# Fitting a helical minibinder to pyridoxamine 5'-phosphate oxidase

Oily side chains gain by being buried, while charged ones pay for burial unless they find a partner. The site considered here, on pyridoxamine 5'-phosphate oxidase from Acidithrix ferrooxidans, mixes both kinds across strands, loops and helical turns, and a 63-residue minibinder has to accommodate them together. All structures and changes in binding below are computed from modelled interfaces, not measured.

Target sequence: MTTFDRNGLEMLTGQECLDLLESRDFGRIGLSVNALPAILPVNYRFVDGVIIVLSASGAKLSAATNKSVVAFEVDEYSSEDEYGWSVLAIGVAFRLDEEPTLISKIDNVMEVWIDADSASLLGIRPDIISGRRISGPKNIRAFGR

Starting binder: MTEEERREILRWKLLRQIRIVEAIIQALKVMLKNGATDPKITKEEIKGWSRFLDSLKEMLEKV

The predicted pose of the binder on its target:
Amino acid sequence: MTTFDRNGLEMLTGQECLDLLESRDFGRIGLSVNALPAILPVNYRFVDGVIIVLSASGAKLSAATNKSVVAFEVDEYSSEDEYGWSVLAIGVAFRLDEEPTLISKIDNVMEVWIDADSASLLGIRPDIISGRRISGPKNIRAFGR
Amino acid sequence: MTEEERREILRWKLLRQIRIVEAIIQALKVMLKNGATDPKITKEEIKGWSRFLDSLKEMLEKV
């Protein structure tokens, strides 16, 4: 079953989005710092429905975002096939130390990153999640039939 | 890498950023309407993201 958005892009199912989030570890975060927009590359883990940003700047980022709206995006594109996908999650950022049960799960998984500053990492619990199949010019034949 | 492939990659990157920025603006507008955030700060954030969105759309038109 295939659903398309108003731009003609194939929409991924909710489960496809979750599976892709779980299977990757590098993405992009869109956020505001003092009302200034930024899009930054970040490493992440998807644990118990939460996107956890893993970076040397994670604690600094967590302090700067103060319950701000953020976007998180992960994608993959094959130039050979001119096909790819993109998953976008939107939520309000929170400090990881505000979720003690989640901290314990992270401690069991994050061998290298657990230290005194790990509790200040940035978490995103998606309120909205959506995905798209992305096609290059050779795969847009449906419109020109 | 050919010029056509380079142009396609740029177009794809721009479309991705446009999706992110549009979603942020929409979420901020909802939060502003619902009174969930400081309205003065939120209006400034929407303005900044909207200028960025306009720039991305202009760049996309040139690709």

Each trial makes substitutions in the baseline, the best design so far.

Trial 1. What does E8N+W49D do? It removes an acid from binder helix 1 and replaces a large ring with an acid in helix 2. The starting binder cannot be placed reliably, so its contacts are unknown. Prediction: the variant comes out behind and is dropped. Its position is just as uncertain.

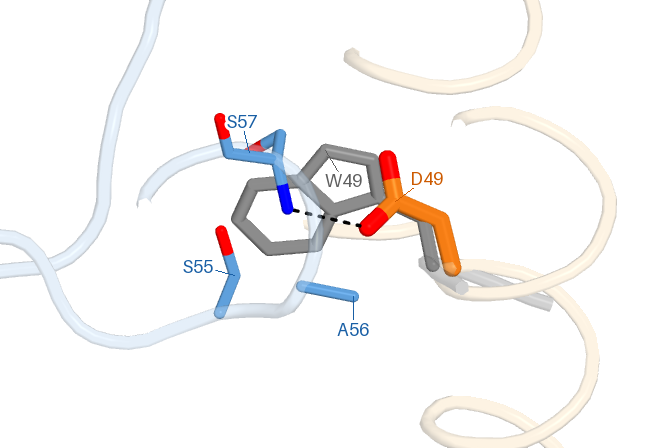
W49D near target S55, A56 and S57, with the binders overlaid, the old side chain gray, the new one orange and target residues blue. Here and below, any dashes link polar atoms that lie close in one sampled model; only those that persist from model to model count as bonds in the text.

Trial 2. How does L28F+W49N fare? Helix 1 gains an aromatic ring and helix 2 trades one for an amide. Prediction: a weaker binder is expected, again with no dependable structure to say why.

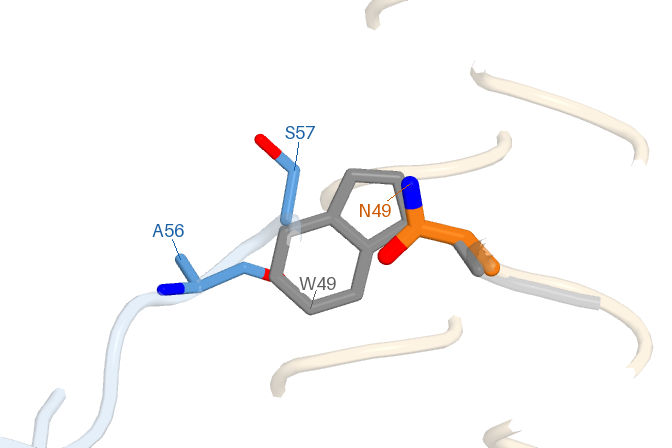
W49N near target A56 and S57, with the binders overlaid.

Trial 3. What about M31Q+E45D, which makes a helix 1 side chain polar and shortens a helix 2 acid? Prediction: binding is less likely, by the model. Neither substitution can be singled out.

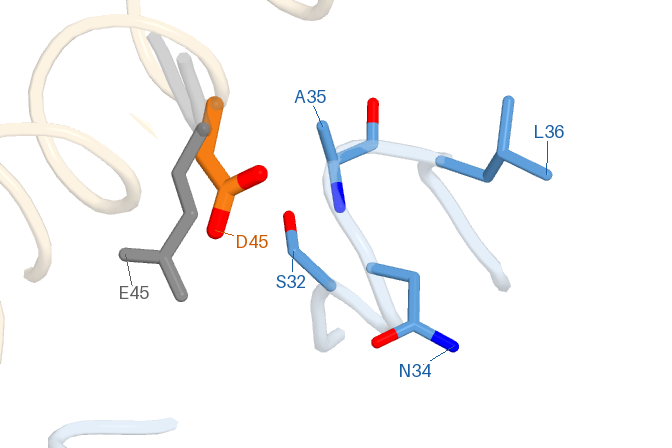
E45D with target S32, N34, A35 and L36.

Trial 4. What follows from R19E+A23L? One reverses a charge in helix 1, and the other adds bulk a turn away. Prediction: the pair comes out behind, still without a settled placement.

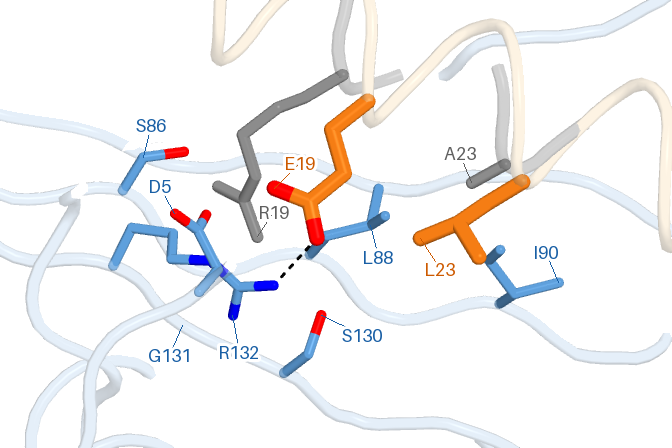
R19E+A23L with target residues including L88, I90 and R132.

Trial 5. How does R19G+E45L compare, with a charge removed from each helix? Prediction: it is expected to bind more weakly. Glycine tends to loosen helices, though no reliable contacts are available to establish a cause.

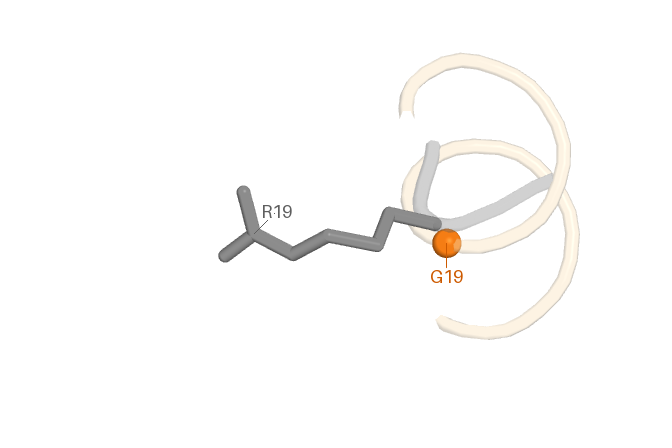
R19G, with the binders overlaid and no target residue near enough to draw.

Trial 6. And R19H+I24S? Helix 1 trades arginine for a shorter ring, and an oily side chain for a small polar one. Prediction: by the model, this variant is less likely to bind. Its placement remains unresolved.

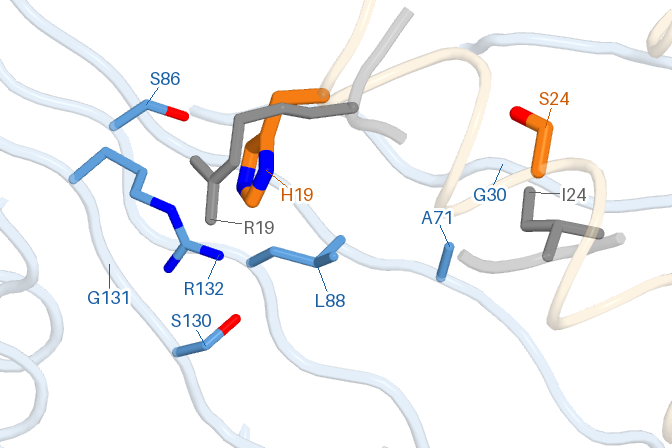
R19H+I24S with target residues including G30, A71, L88 and R132.

Trial 7. What does A23L do alone, enlarging a methyl group in helix 1? Prediction: it comes out behind. Leucine is unfavorable here even without R19E, perhaps for lack of room.

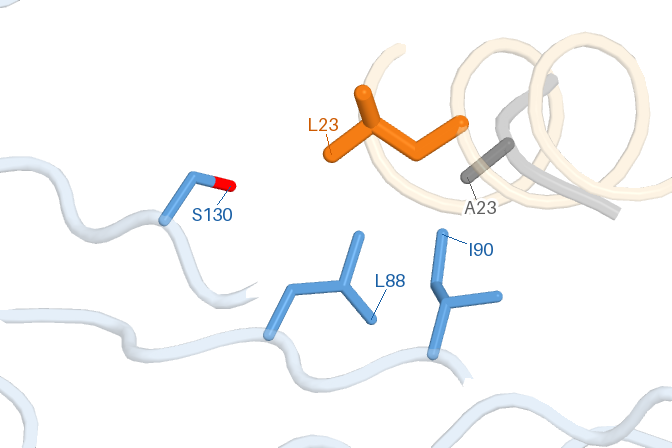
A23L with target L88, I90 and S130.

Trial 8. What happens when W49S shrinks the tryptophan in helix 2? Prediction: the variant is about level with the starting design, which remains the baseline. With neither placed reliably, the tie says little about this ring.

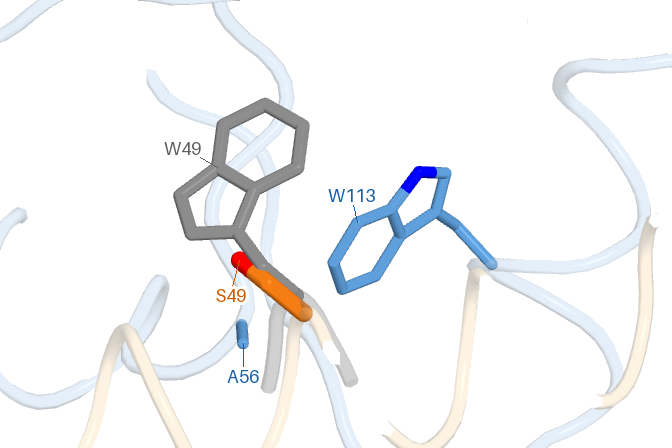
W49S near target A56 and W113, with the binders overlaid.

Trial 9. What comes of W12M+E45Q? A helix 1 ring becomes a flexible chain, and a helix 2 acid becomes a neutral amide. Prediction: the pair comes out ahead and becomes the baseline. The binder now has a credible placement, with its M12 grazing target Y77 and its Q45 grazing target S32. Such light contacts do not explain the gain or show which substitution supplies it.

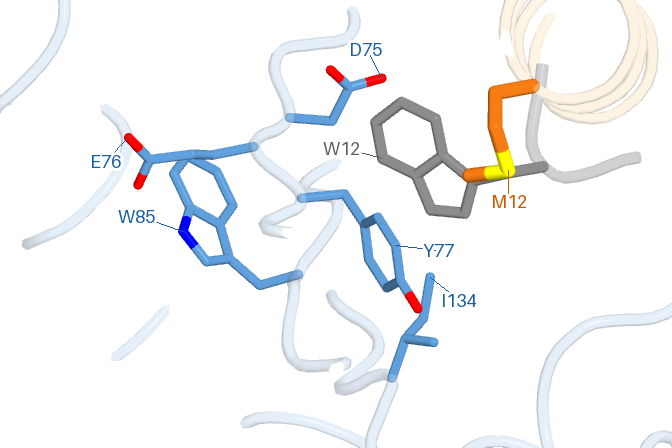
W12M with target D75, E76, Y77, W85 and I134.

Trial 10. How does the interface respond to I20R+F52K? Binder I20 rests against target I39 and E73, and binder F52 against target P37 and I39. Prediction: a much weaker binder is expected, and the placement dissolves. Putting two charges on a largely oily patch is a plausible cause, though their effects cannot be separated.

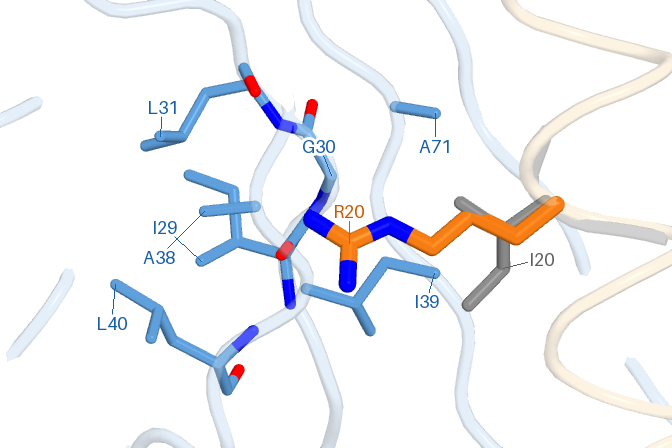
I20R in an overlay, with target residues including G30, I39 and A71.

Trial 11. What does Q45I do where the binder's glutamine just brushes target S32? Prediction: the variant falls far behind and can no longer be placed. So faint a contact hardly accounts for this. Alongside the variants carrying aspartate or leucine, it suggests that this position prefers a polar but uncharged group.

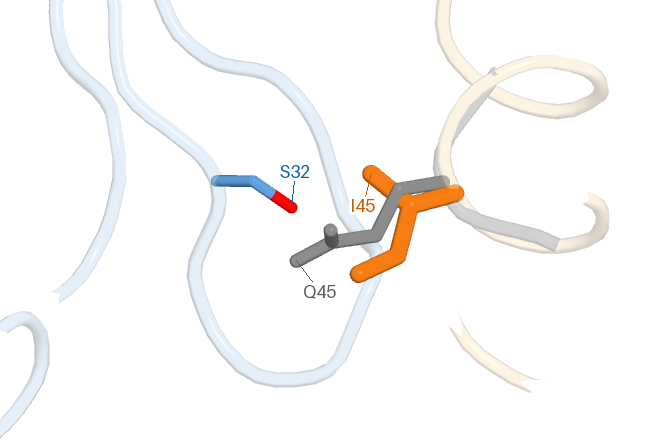
Q45I in an overlay, beside target S32.

Trial 12. What is the effect of Q17D, which puts a short acid in place of a helix 1 amide lying against target I39? Prediction: binding is far more likely, by the model, and D17 is carried forward. It still touches I39, while binder M12 settles onto target Y77 and binder I20 reaches target R28. An acid has no obvious attraction to isoleucine, so the benefit may lie in how the whole helix seats.

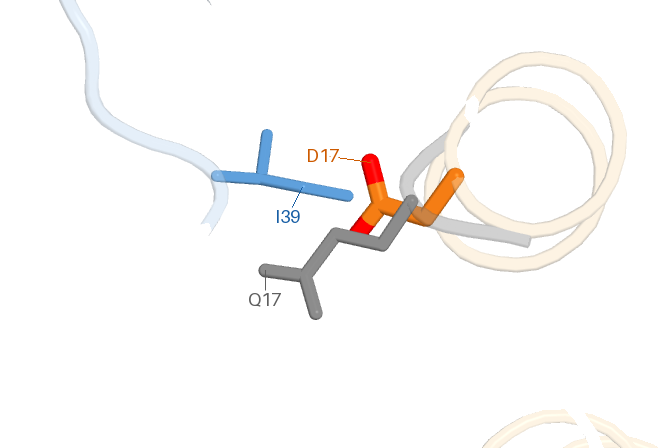
Q17D beside target I39.

Trial 13. How does M12W fare, restoring the original residue where methionine leans on target Y77? Prediction: it is expected to be a stronger binder and becomes the baseline. The ring spreads over target D75, Y77, G84, W85, I134 and F143, probably filling space that methionine leaves open. Binder R19 also moves near target R132, a like charge. In hindsight, E45Q looks like the useful half of trial 9, although it is never tested alone.

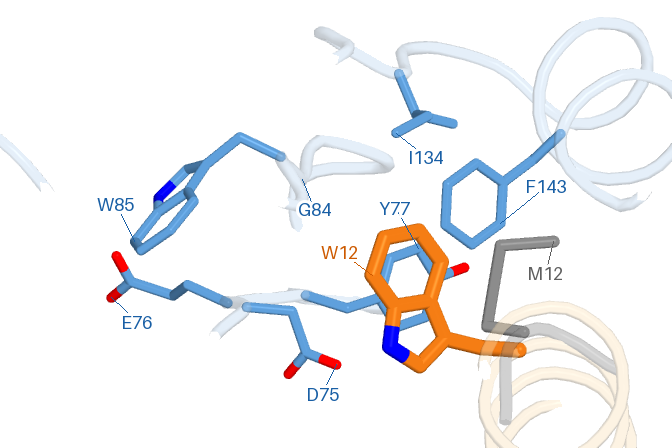
M12W with target D75, E76, Y77, G84, W85, I134 and F143.

Trial 14. What does R19W do nearby? The binder's arginine hydrogen-bonds to target S86 and S130, lies against L88 and F143, and sits close to R132. Prediction: the variant comes out far behind, with no trustworthy placement. A rigid ring probably cannot reproduce the arginine's flexible reach and polar tip.

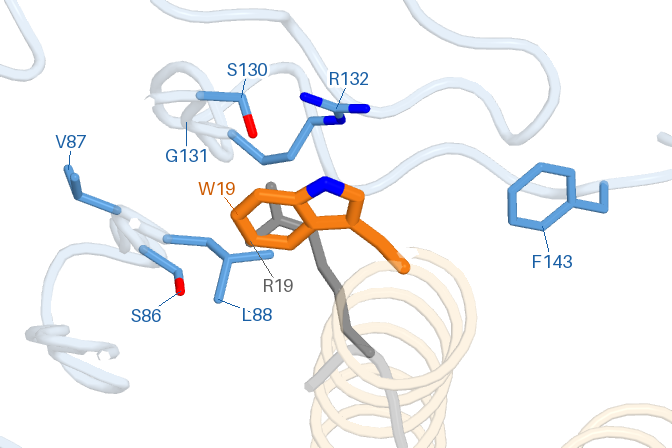
R19W with target residues including S86, L88, S130, R132 and F143.

Trial 15. What about E5Q+L15A in helix 1? Binder E5 skims target S79, and binder L15 meets target I140, F143 and G144. Prediction: the pair comes out ahead and is kept. Q5 sits more fully on S79, and A15 retains I140 and F143. Binder E8 gains target S79 and P137, while binder R11 approaches the like-charged target R141. A smaller side chain may let the helix lie closer, or losing an acid near target E80 may help.

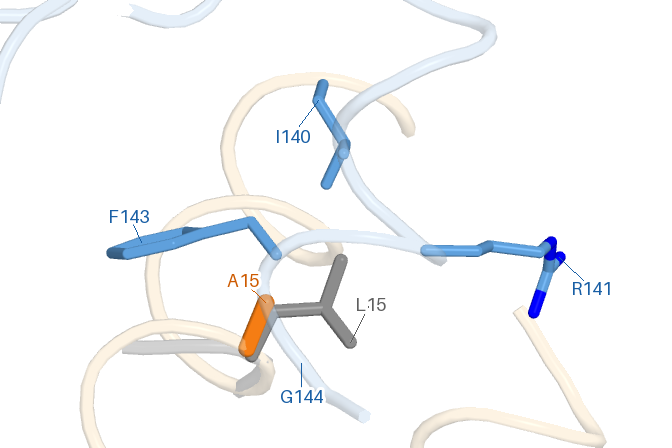
L15A with target I140, R141, F143 and G144.

Trial 16. How does E22H+F52V compare? Binder E22 has only glancing contact with target R145, while binder F52 covers target P37 and I39. Prediction: binding is essentially unchanged, so the baseline stays. H22 finds no lasting partner, and V52 keeps only P37. New contacts may compensate: binder R19 hydrogen-bonds to the backbone of target F143, and binder Q45 and W49 rest on target S32 and A38, respectively.

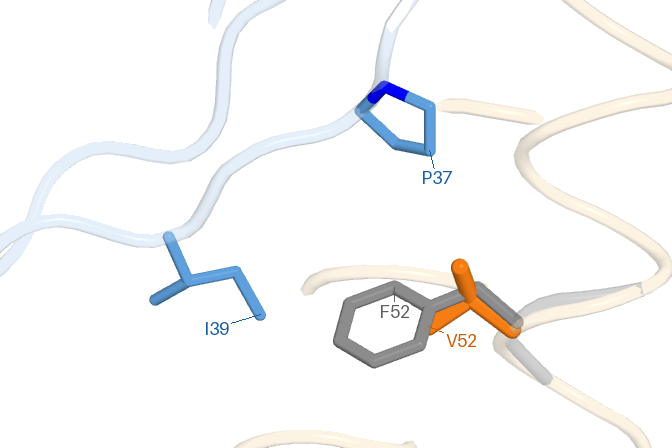
F52V with target P37 and I39.

Trial 17. What happens when R16E reverses a helix 1 charge? The binder's arginine forms a salt bridge with target D75 and lies against E73 and the like-charged R28. Prediction: the variant is far less likely to bind, by the model, and loses its defined position. Glutamate would face two acids, which probably outweighs any attraction to R28.

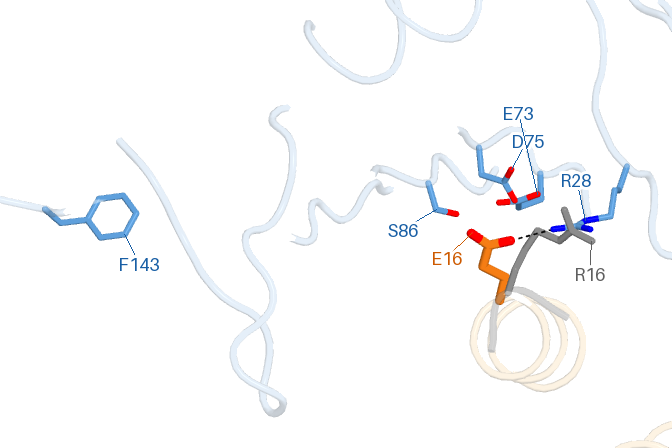
R16E with target R28, E73, D75, S86 and F143.

Trial 18. What does R19E do alone? Binder R19 now lies against target F143, still near R132. Prediction: a much weaker binder is expected, with no reliable placement, even though an acid might have paired with R132. Every variant replacing R19 has lost ground, suggesting that arginine's length and hydrogen-bonding tip matter more than the neighboring charge.

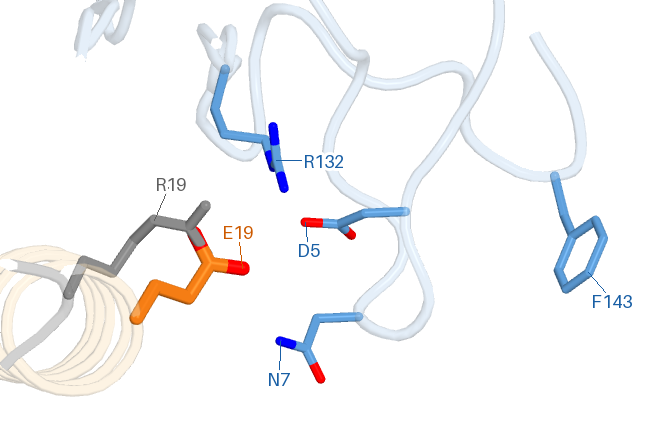
R19E with target D5, N7, R132 and F143.

The best design is the baseline from trial 15, carrying E5Q+L15A+Q17D+E45Q. It comes out far ahead of the start in the prediction, and its modelled interface is confident.

Final binder: MTEEQRREILRWKLARDIRIVEAIIQALKVMLKNGATDPKITKEQIKGWSRFLDSLKEMLEKV

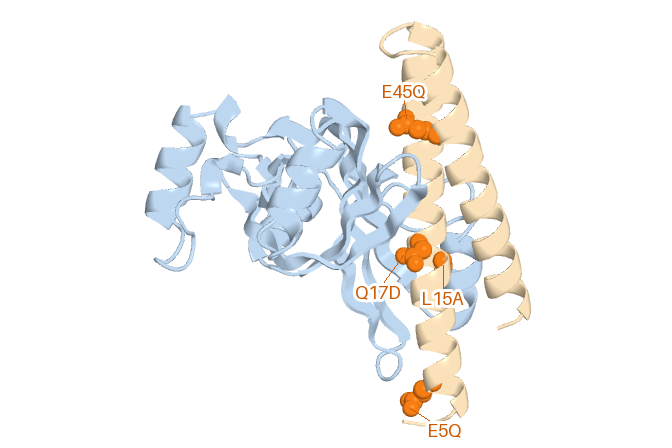
The final complex, with the target pale blue, the binder pale orange and side chains that differ from the start as orange spheres.

The predictions favor an interface carried mainly by binder helix 1. They call for tryptophan at 12, spanning target Y77, W85, I134 and F143 and hydrogen-bonding to D75. They also favor arginine at 16, paired with target D75, and arginine at 19, against target F143. Aspartate at 17 brings a large predicted gain that its own contact does not explain, and glutamine at 5 with alanine at 15 helps as a pair.

Binder I20, A23 and I24 provide nonpolar cover for the target's strands, including I39, L88, I90 and A71. In helix 2, W49 and F52 lie over target P37, and neutral glutamine is the preferred residue among those tried at 45. Valine at 52 is tolerated, at least alongside E22H.

The predictions argue against acids at binder positions 16 and 19, tryptophan at 19, isoleucine at 45, and positive charges placed together at 20 and 52. Leucine at 23 also looks unfavorable, on weaker evidence. A nearby like charge is not reason enough to replace an arginine on this surface.